Scientist: The target is the TauD/TfdA-like domain-containing protein from Gammaproteobacteria, possibly one domain of it, with this sequence: MLFSAYTEESLSGIGHVVQDIEQVNKYTDGLRERISGLFKSAESRFGVSFSVPSGSYFQIEGPFGLVRANLVYANEGNGTFGRVVLRKHTLDEQGREAWPEIWAFRILKDGDILMGDNGPRLHNSGNTPDEHRNVATQPLVESIVLSAMKPR
The binder is a nanobody, numbered sequentially along the chain, and it starts as: QVQLQESGGGLVQAGGSLRLSCAASGNTDSIDVMGWYRQAPGKEREFVASIFINGFTFYADSVKGRFTISRDNAKNTVYLQMNSLKPEDTAVYYCAVIKFSSRWGGDLYLYWGQGTQVTVSS

This is the structural model for those sequences.
Amino acid sequence: MLFSAYTEESLSGIGHVVQDIEQVNKYTDGLRERISGLFKSAESRFGVSFSVPSGSYFQIEGPFGLVRANLVYANEGNGTFGRVVLRKHTLDEQGREAWPEIWAFRILKDGDILMGDNGPRLHNSGNTPDEHRNVATQPLVESIVLSAMKPR
Amino acid sequence: QVQLQESGGGLVQAGGSLRLSCAASGNTDSIDVMGWYRQAPGKEREFVASIFINGFTFYADSVKGRFTISRDNAKNTVYLQMNSLKPEDTAVYYCAVIKFSSRWGGDLYLYWGQGTQVTVSS
Repeated sequence: MLFSAYTEESLSGIGHVVQDIEQVNKYTDGLRERISGLFKSAESRFGVSFSVPSGSYFQIEGPFGLVRANLVYANEGNGTFGRVVLRKHTLDEQGREAWPEIWAFRILKDGDILMGDNGPRLHNSGNTPDEHRNVATQPLVESIVLSAMKPR
Repeated sequence: QVQLQESGGGLVQAGGSLRLSCAASGNTDSIDVMGWYRQAPGKEREFVASIFINGFTFYADSVKGRFTISRDNAKNTVYLQMNSLKPEDTAVYYCAVIKFSSRWGGDLYLYWGQGTQVTVSS
């Protein structure tokens, strides 16, 4: 998805943000496809289903319950990145729905993945074949499942 | 700060069995996932199997039914029982560990072992 806000002078200050988002977006669909593929190849072992509801990056459901992932964009001093926020469906004391954040990972503008906000970097570039990309995605899938299962 | 040492590799005839072990040492509190990857010459490293601290497991389709992963949480050791071995199972097998810094989440760490060679002759 592109942000499209254009006047000749107003764009100079926001151009880096839009450009960074466009770079991140080059990698988002491919990463989701690989995550989906890893869940499909191991689906029966987890009892976990994978889907892509409208408005979400993905969703998983399993013995741990329902977890929804949403892609947002954030900026820090070194630029704009995608942050995939995982939220788990739960009920509060009054039986009302709540969606606390349980974990997150980042999609960087060079295509690499940061597991958590400060965790290991995984190489996930889509522009040049990287024979390690599929191996890097398996630990991400395991970390997603682990975060869904962690005790309170 | 986590060190991983694989053992149990070797040469075996097709149809045979091997059992791999990987012991974790150092800062081993709260090791959440332990697993095995493999890499044949000239190929990318691929996932084999993993096991969560609560006993949940992942297997690659190529090894399902032939390989069994298990762990001893008290010893921080993961095992891979490999049965009905085929020449295409020939690879260096690497142990991997995923650990969060706390039970509430926090920083995530990924550690790799040095590998152990498995050779399956036809």
Every structure and every binding outcome here is a computer estimate drawn from predicted interfaces; none has been measured. Trial 1 is Asp32 to Phe, in CDR1. Judge the variant: does binding to the target drop?

Colleague: Yes, it is predicted to drop, and by a large margin, so the starting design remains the running best. There, the binder's Asp32 packs against the target's Leu146 and forms a salt bridge with its Lys150. With Phe32, the model finds no dependable placement for the complex, so there are no new contacts to read. A likely reason is charge: Phe is greasy enough for Leu146 but cannot pair with a positive lysine.

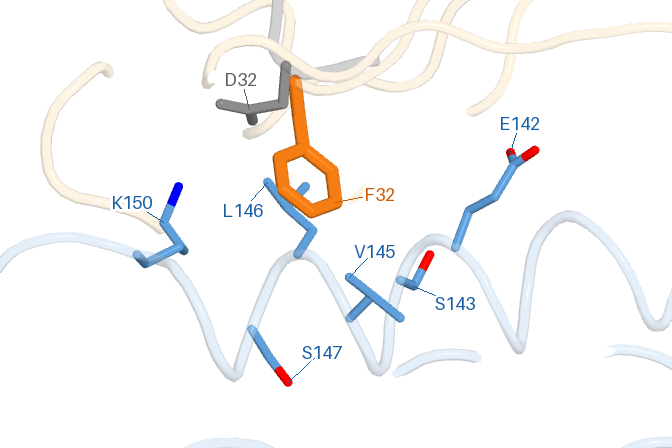
Close-up of Asp32 to Phe, the variant laid onto the earlier design's pose, with the old side chain gray, the new one orange and the target's Glu142, Ser143, Val145, Leu146, Ser147 and Lys150 blue. Each close-up shows one of several predicted models, with close polar atoms joined by dashes; the text goes by what most predictions agree on, which may be fewer bonds.

Scientist: Trial 2 moves to CDR3, with Leu110 to Lys. Up, down, or flat: binding after this mutation?

Colleague: Down, and far down, by prediction; the starting design stays in place. Leu110 packs on the target's Met115 and Pro120, two nonpolar residues. The Lys110 variant gives no trustworthy pose, so its replacement contacts are unknown. The plain inference is that a charged side chain is a poor substitute for a greasy one beside Met and Pro.

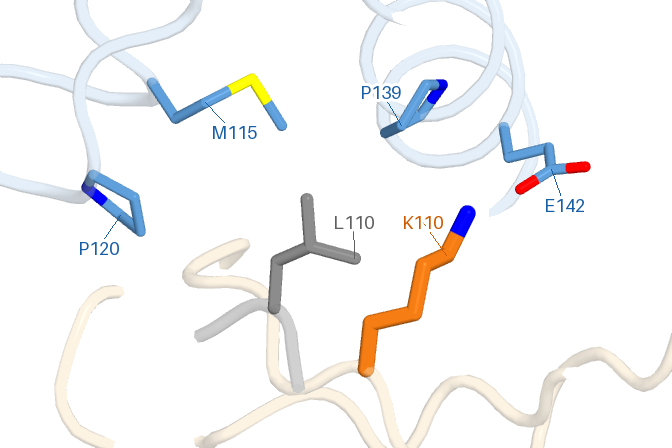
Close-up of Leu110 to Lys, with the target's Met115, Pro120, Pro139 and Glu142.

Scientist: Trial 3 is Phe58 to Ile, at the end of CDR2. True or false: with this mutation, the binder no longer binds the target as well as the running best.

Colleague: True, it is expected to bind much less well, and the starting design is kept. Phe58 lies against the target's helices, packing on Ala42, Val141 and Glu142. With Ile58, the predicted complex loses its definition and no contacts can be trusted. Ile is still hydrophobic, so greasiness alone does not seem to be enough; the flat, larger aromatic ring probably matters.

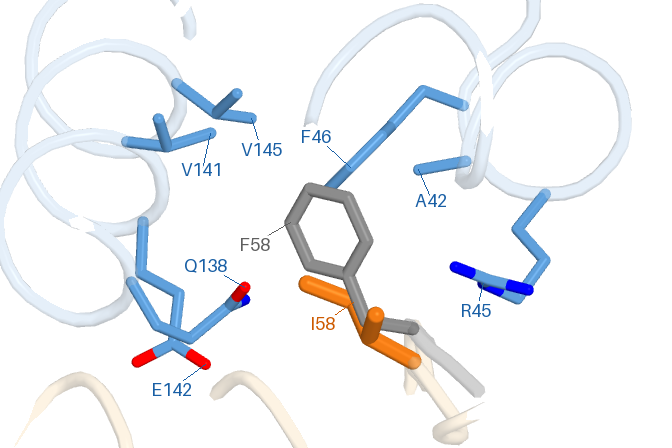
Close-up of Phe58 to Ile, with the target's Ala42, Arg45, Phe46, Gln138, Val141, Glu142 and Val145.

Scientist: Trial 4 changes its neighbor, Tyr59 to Asp, also in CDR2. Is the variant a weaker or stronger partner for the target?

Colleague: Stronger, it appears from the predictions, so Asp59 is carried forward in the new running best. Tyr59 packs on the target's Arg45, a positively charged helix residue. Asp59 meets the same arginine through a salt bridge. The likely gain is one of charge: a negative side chain answers Arg45 more directly than a tyrosine ring does.

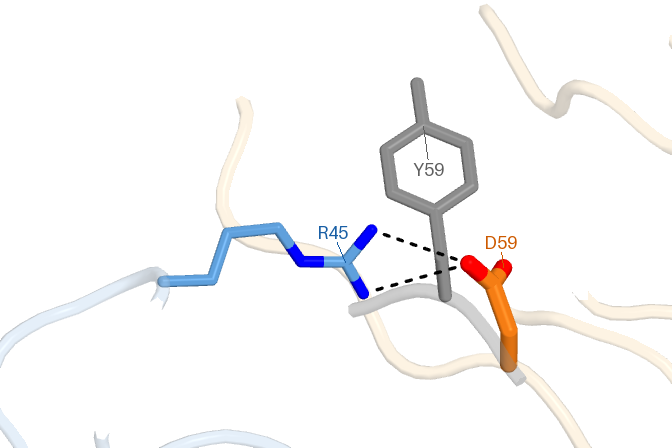
Close-up of Tyr59 to Asp, with the target's Arg45.

Scientist: Trial 5 returns to position 58, now Phe58 to Leu, with Asp59 present. Is it expected to be affinity-enhancing or affinity-reducing?

Colleague: Expected to be reducing, strongly so; the Asp59 design remains the running best. Phe58 again packs on the target's Ala42, Val141 and Glu142, and again the model cannot place the variant with confidence. Leu is branched differently from Ile, yet both fare badly. What they share is the missing aromatic ring, which is the simplest inferred reason.

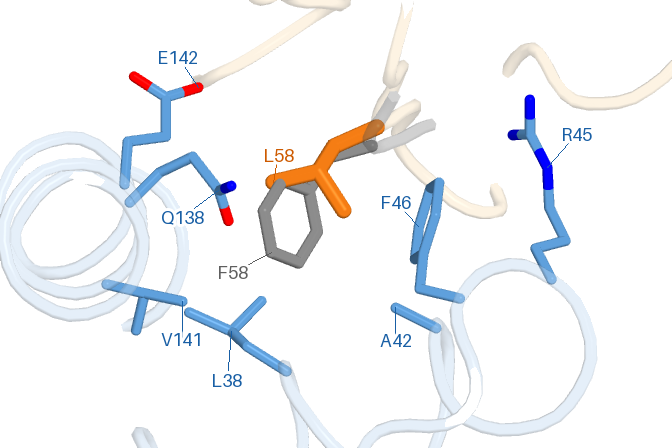
Close-up of Phe58 to Leu, with the target's Leu38, Ala42, Arg45, Phe46, Gln138, Val141 and Glu142.

Scientist: Trial 6 is Leu108 to Val in CDR3. Judge the variant: does binding to the target drop?

Colleague: No, it is predicted to climb, and Val108 joins Asp59 in the running best. Leu108 packs on the target's Met115, Pro120 and Ser143; the shorter Val108 packs on Trp103 and Pro120. Elsewhere in CDR3, Ile98 gains packing on Glu142 and Leu110 gains packing on Pro139. Perhaps the smaller side chain lets the loop settle more favorably, but the contacts do not prove that.

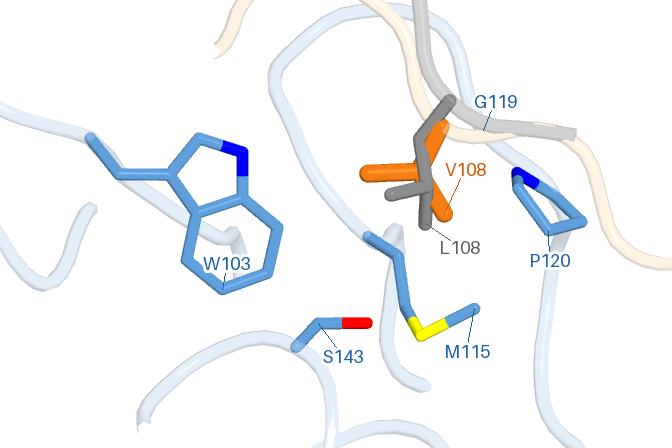
Close-up of Leu108 to Val, with the target's Trp103, Met115, Gly119, Pro120 and Ser143.

Scientist: Trial 7 repeats Phe58 to Leu, this time with both Asp59 and Val108 in place. Up, down, or flat: binding after this mutation?

Colleague: Down, again by a large predicted margin, so Phe58 stays. This time the variant's pose can be read. Phe58 packs on the target's Ala42, Val141 and Glu142, whereas Leu58 makes only glancing contact with Phe46, Gln138 and Glu142. The binder's Val33, in CDR1, also loses its packing on Leu146. Leu's smaller, nonaromatic side chain probably fills this site less well.

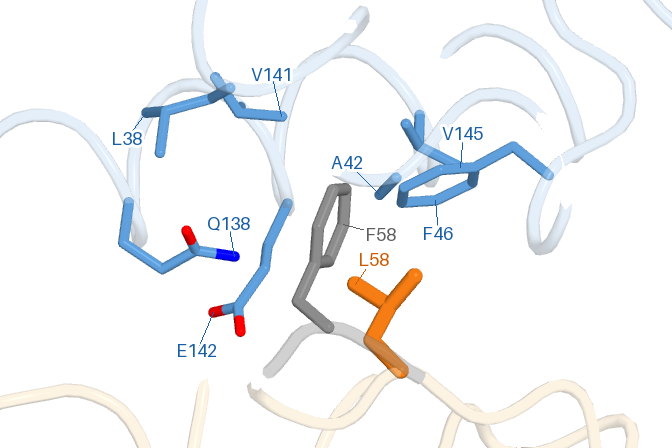
Close-up of Phe58 to Leu, with the target's Leu38, Ala42, Phe46, Gln138, Val141, Glu142 and Val145.

Scientist: Trial 8 makes the same kind of swap two positions away, Phe56 to Leu in CDR2. True or false: with this mutation, the binder no longer binds the target as well as the running best.

Colleague: False; it is predicted to bind about as well, and with no improvement the running best keeps Phe56. Phe56 packs on the target's Ala42, Phe46, Val145 and Met149, while Leu56 keeps only Phe46. Phe58 picks up packing on Gln138, which may offset part of the loss. The inference is that a greasy side chain is sufficient here, aromatic or not.

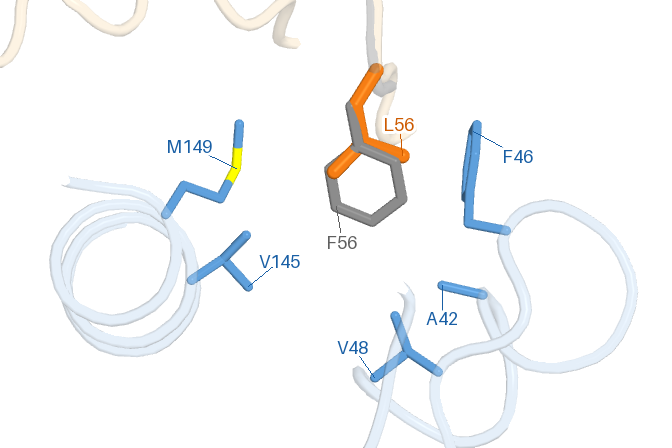
Close-up of Phe56 to Leu, with the target's Ala42, Phe46, Val48, Val145 and Met149.

Scientist: Trial 9 pairs two mutations: Ile53 to Trp in CDR2 and Arg103 to Glu in CDR3. Is the variant a weaker or stronger partner for the target?

Colleague: Stronger, it appears in the predictions, and both changes enter the running best. Ile53 has no steady contact with the target, but Trp53 packs on Leu146, Met149 and Lys150. Arg103 only grazes Lys150 and Pro151, and Glu103 has no lasting contact. Asp32 gains packing on Lys150 and Phe52 on Met149, while Phe100 loses Lys150 and Trp104 loses Pro151. Trp53's broad new surface is a plausible contributor, as is removing a positive charge near Lys150. Since the two arrive together, the gain cannot be assigned to either.

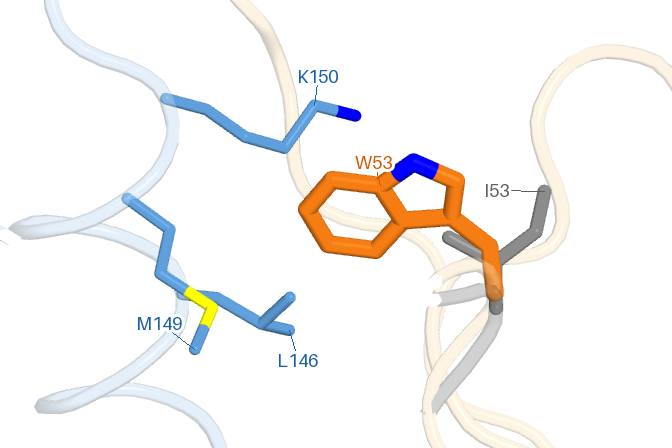
Close-up of Ile53 to Trp, with the target's Leu146, Met149 and Lys150.

Scientist: Trial 10 tests Phe58 to Leu on this new background. Is it expected to be affinity-enhancing or affinity-reducing?

Colleague: Expected to be reducing, by a wide margin, so the running best is unchanged. Phe58 now packs on the target's Val141 and Glu142. Leu58 shifts to Ala42, Arg45 and Phe46, so it does have contacts, just different ones. Val33 loses Glu142, Phe52 trades Met149 for Phe46, and the binder's Lys64 comes near Arg45, where like charges should repel. Leu seems unable to replace the ring's role even when it packs.

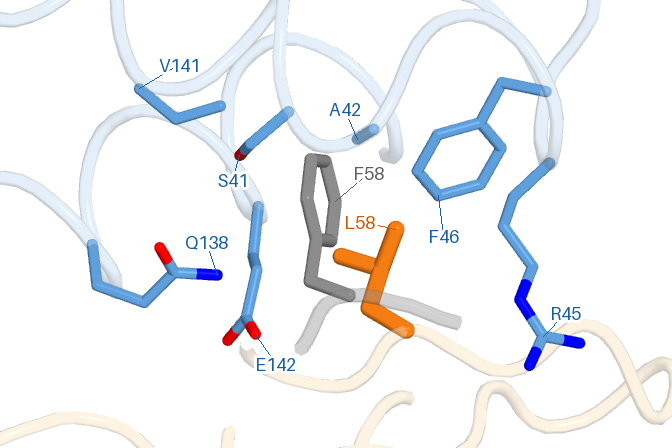
Close-up of Phe58 to Leu, with the target's Ser41, Ala42, Arg45, Phe46, Gln138, Val141 and Glu142.

Scientist: Trial 11 combines Phe58 to Leu with Trp104 to Gly in CDR3. Judge the variant: does binding to the target drop?

Colleague: Yes, it is predicted to drop, and heavily; neither mutation is kept. Leu58 packs on Phe46 in place of Val141 and Glu142. Trp104 has no steady target contact, and Gly104 merely brushes Arg152. Val33 loses Glu142, Phe52 loses Met149, and Thr57 loses its hydrogen bond to Arg45. Trial 10 shows that Leu58 alone is predicted to be very costly here, so the result fits that loss, but Gly104's own effect remains unknown.

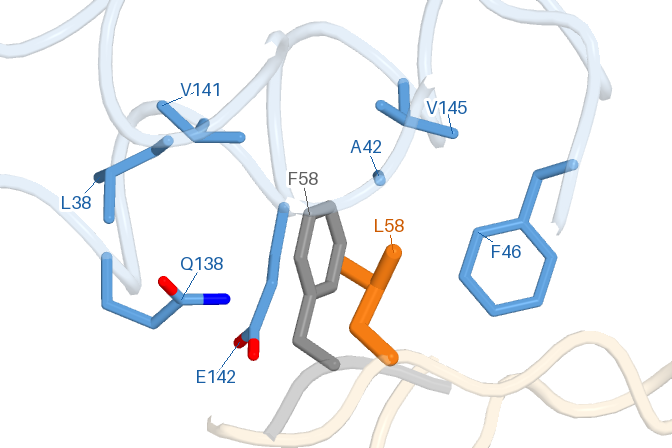
Close-up of Phe58 to Leu in the variant that also carries Trp104 to Gly, with the target's Leu38, Ala42, Phe46, Gln138, Val141, Glu142 and Val145.

Scientist: Trial 12 is Phe52 to Pro, in CDR2. Up, down, or flat: binding after this mutation?

Colleague: Down, far down in the predictions, and Phe52 is retained. It packs on four target residues: Glu142, Val145, Leu146 and Met149. With Pro52, the modelled complex has no reliable arrangement. Pro is smaller and lacks an aromatic ring, so it probably cannot cover the same greasy surface; its rigidity may also disturb the loop.

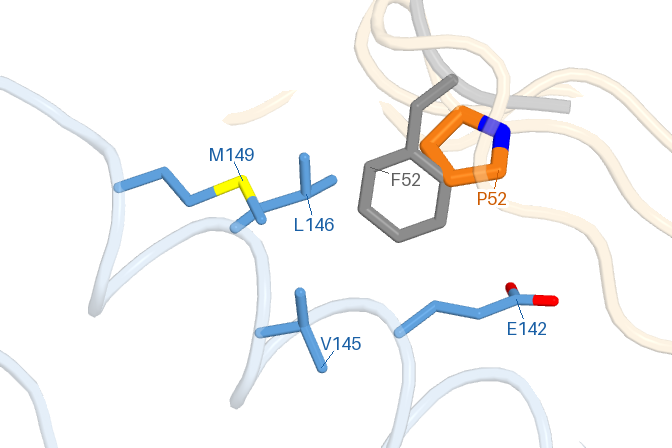
Close-up of Phe52 to Pro, with the target's Glu142, Val145, Leu146 and Met149.

Scientist: Trial 13 puts a different residue there, Phe52 to Ser. True or false: with this mutation, the binder no longer binds the target as well as the running best.

Colleague: True, it is predicted to bind far less well, so Phe52 stays once more. The starting contacts are the same four, and the variant again yields no pose worth reading. Ser is small and polar, Pro is rigid and nonpolar, and both do badly. Their common shortfall is the lost bulk and aromatic surface against Val145, Leu146 and Met149.

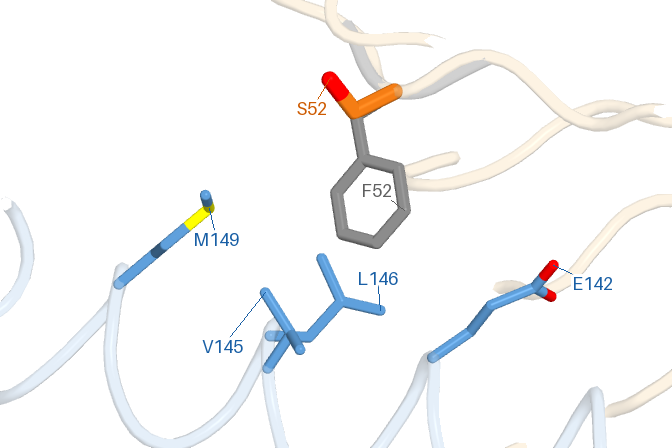
Close-up of Phe52 to Ser, the variant laid onto the earlier design's pose, with the target's Glu142, Val145, Leu146 and Met149.

Scientist: Trial 14 is Ser50 to Leu, also in CDR2. Is the variant a weaker or stronger partner for the target?

Colleague: Weaker, it appears, and by a large predicted margin; Ser50 is kept. Ser50 forms a hydrogen bond to the target's Glu142. Leu50 leaves the model without a dependable pose. Leu's side chain cannot hydrogen-bond and is bulkier, so the likely cost is a lost polar partner for Glu142, perhaps with crowding as well.

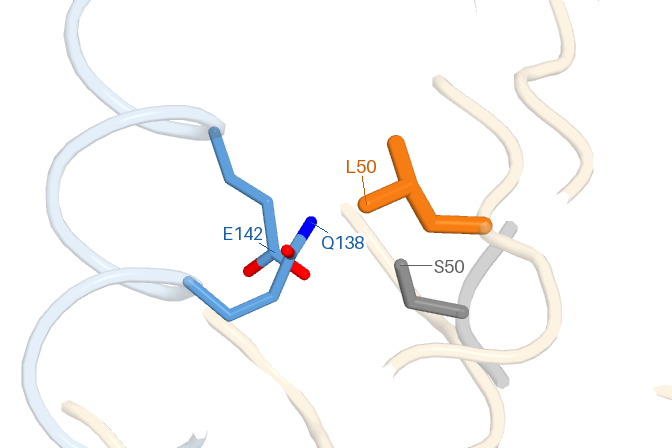
Close-up of Ser50 to Leu, with the target's Gln138 and Glu142.

Scientist: Trial 15 joins Phe56 to Leu with Phe58 to Leu. Is the pair expected to be affinity-enhancing or affinity-reducing?

Colleague: Expected to be reducing, plainly though not drastically, so both phenylalanines remain. Leu56 keeps Phe46 but loses Met149; Leu58 packs on Ala42 and Phe46 rather than Val141 and Glu142. Val33 loses Glu142, while Glu44 gains a hydrogen bond to Ser125 and Phe100 gains packing on Ser143. The drop is in line with Leu58 alone, but the contacts do not settle why it is smaller with Leu56 alongside.

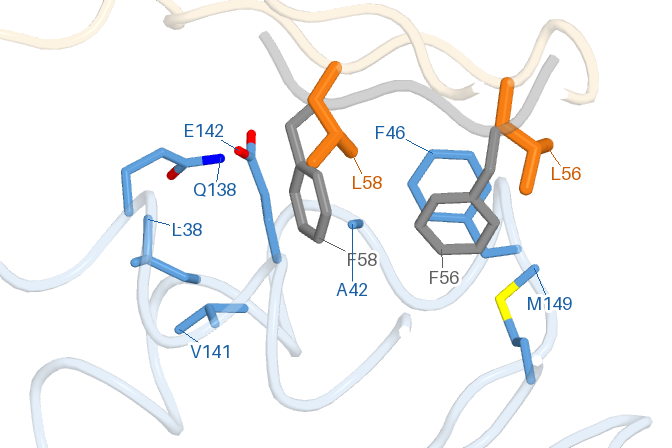
Close-up of Phe58 to Leu and Phe56 to Leu, with the target's Leu38, Ala42, Phe46, Gln138, Val141, Glu142 and Met149.

Scientist: Trial 16 returns to CDR3 with Leu110 to Asn. Judge the variant: does binding to the target drop?

Colleague: No, it is predicted to hold roughly steady, and the running best keeps Leu110. In this background Leu110 packs on the target's Pro139, which Asn110 only skims. Val33 loses Leu146, Tyr37 loses Pro139 and Phe100 loses Trp103. Against that, Asn54 gains Met149, Phe56 gains Pro63, and Asp59 adds a hydrogen bond from its backbone to Ser41. Gains and losses may balance. An uncharged polar side chain seems tolerable here, unlike Lys in the starting design, though the backgrounds differ.

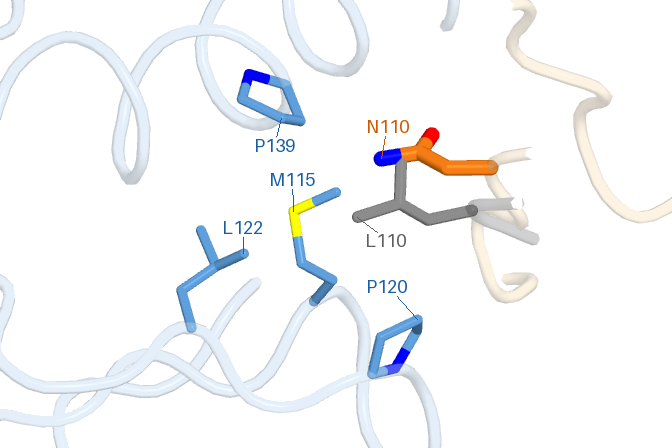
Close-up of Leu110 to Asn, with the target's Met115, Pro120, Leu122 and Pro139.

Scientist: Trial 17 combines Phe58 to Leu with Tyr109 to Asn in CDR3. Up, down, or flat: binding after these mutations?

Colleague: Down, by a plain predicted margin, and the running best stands. Leu58 packs on Ala42 and Phe46, giving up Val141 and Glu142. Position 109 has no steady target contact with either Tyr or Asn. Val33 loses Glu142 and Val108 loses Pro120. Leu58 is again the likelier source of harm, given its result alone, but the contacts do not reveal what Asn109 contributes.

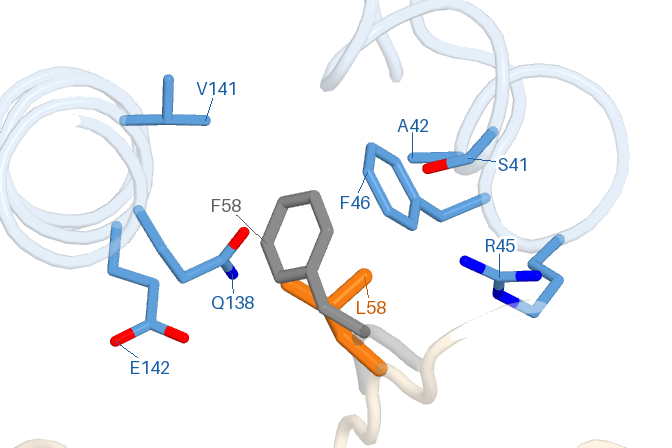
Close-up of Phe58 to Leu in the variant that also carries Tyr109 to Asn, with the target's Ser41, Ala42, Arg45, Phe46, Gln138, Val141 and Glu142.

Scientist: Which design is the overall best, then?

Colleague: The one from trial 9, carrying Tyr59 to Asp, Leu108 to Val, Ile53 to Trp and Arg103 to Glu. It is predicted to bind far better than the starting design, and its modelled interface is well defined. Its sequence is: QVQLQESGGGLVQAGGSLRLSCAASGNTDSIDVMGWYRQAPGKEREFVASIFWNGFTFDADSVKGRFTISRDNAKNTVYLQMNSLKPEDTAVYYCAVIKFSSEWGGDVYLYWGQGTQVTVSS

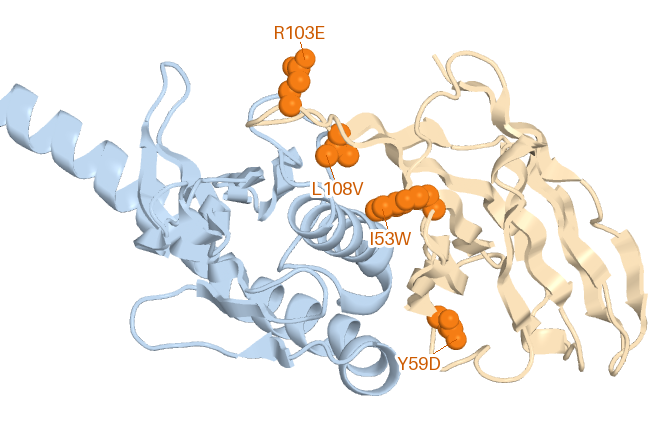
The whole final complex, with the target pale blue, the binder pale orange and the side chains that differ from the start shown as orange spheres.

Scientist: What does this target want from a binder?

Colleague: The predictions favor a greasy, largely aromatic CDR2 framed by well-placed polar and charged groups. Phe52 and Phe58 carry much of the interface. Position 52 wants an aromatic against Val145, Leu146 and Met149; Pro and Ser both fail there in the model. Position 58 wants Phe against Val141 and Glu142; Ile and Leu are both predicted to be costly, even when Leu finds other contacts. Position 56 is more forgiving, since Leu alone does about as well as Phe.

Charge should be matched to the target. Asp59 suits Arg45, and Asp32 suits Lys150, where Phe is a poor replacement. Ser50 is worth keeping for its hydrogen bond to Glu142; Leu is predicted to do badly there.

In CDR3, Val is favored over Leu at position 108, near Trp103 and Pro120. Position 110 accepts Leu or, in the later background, Asn, but Lys looks harmful in the starting one. Trp53 with Glu103 is a favorable pair, with the credit still unsplit. Avoid trimming the aromatics at 52 and 58, putting a positive charge at 110, or giving up the polar partners of Glu142, Arg45 and Lys150.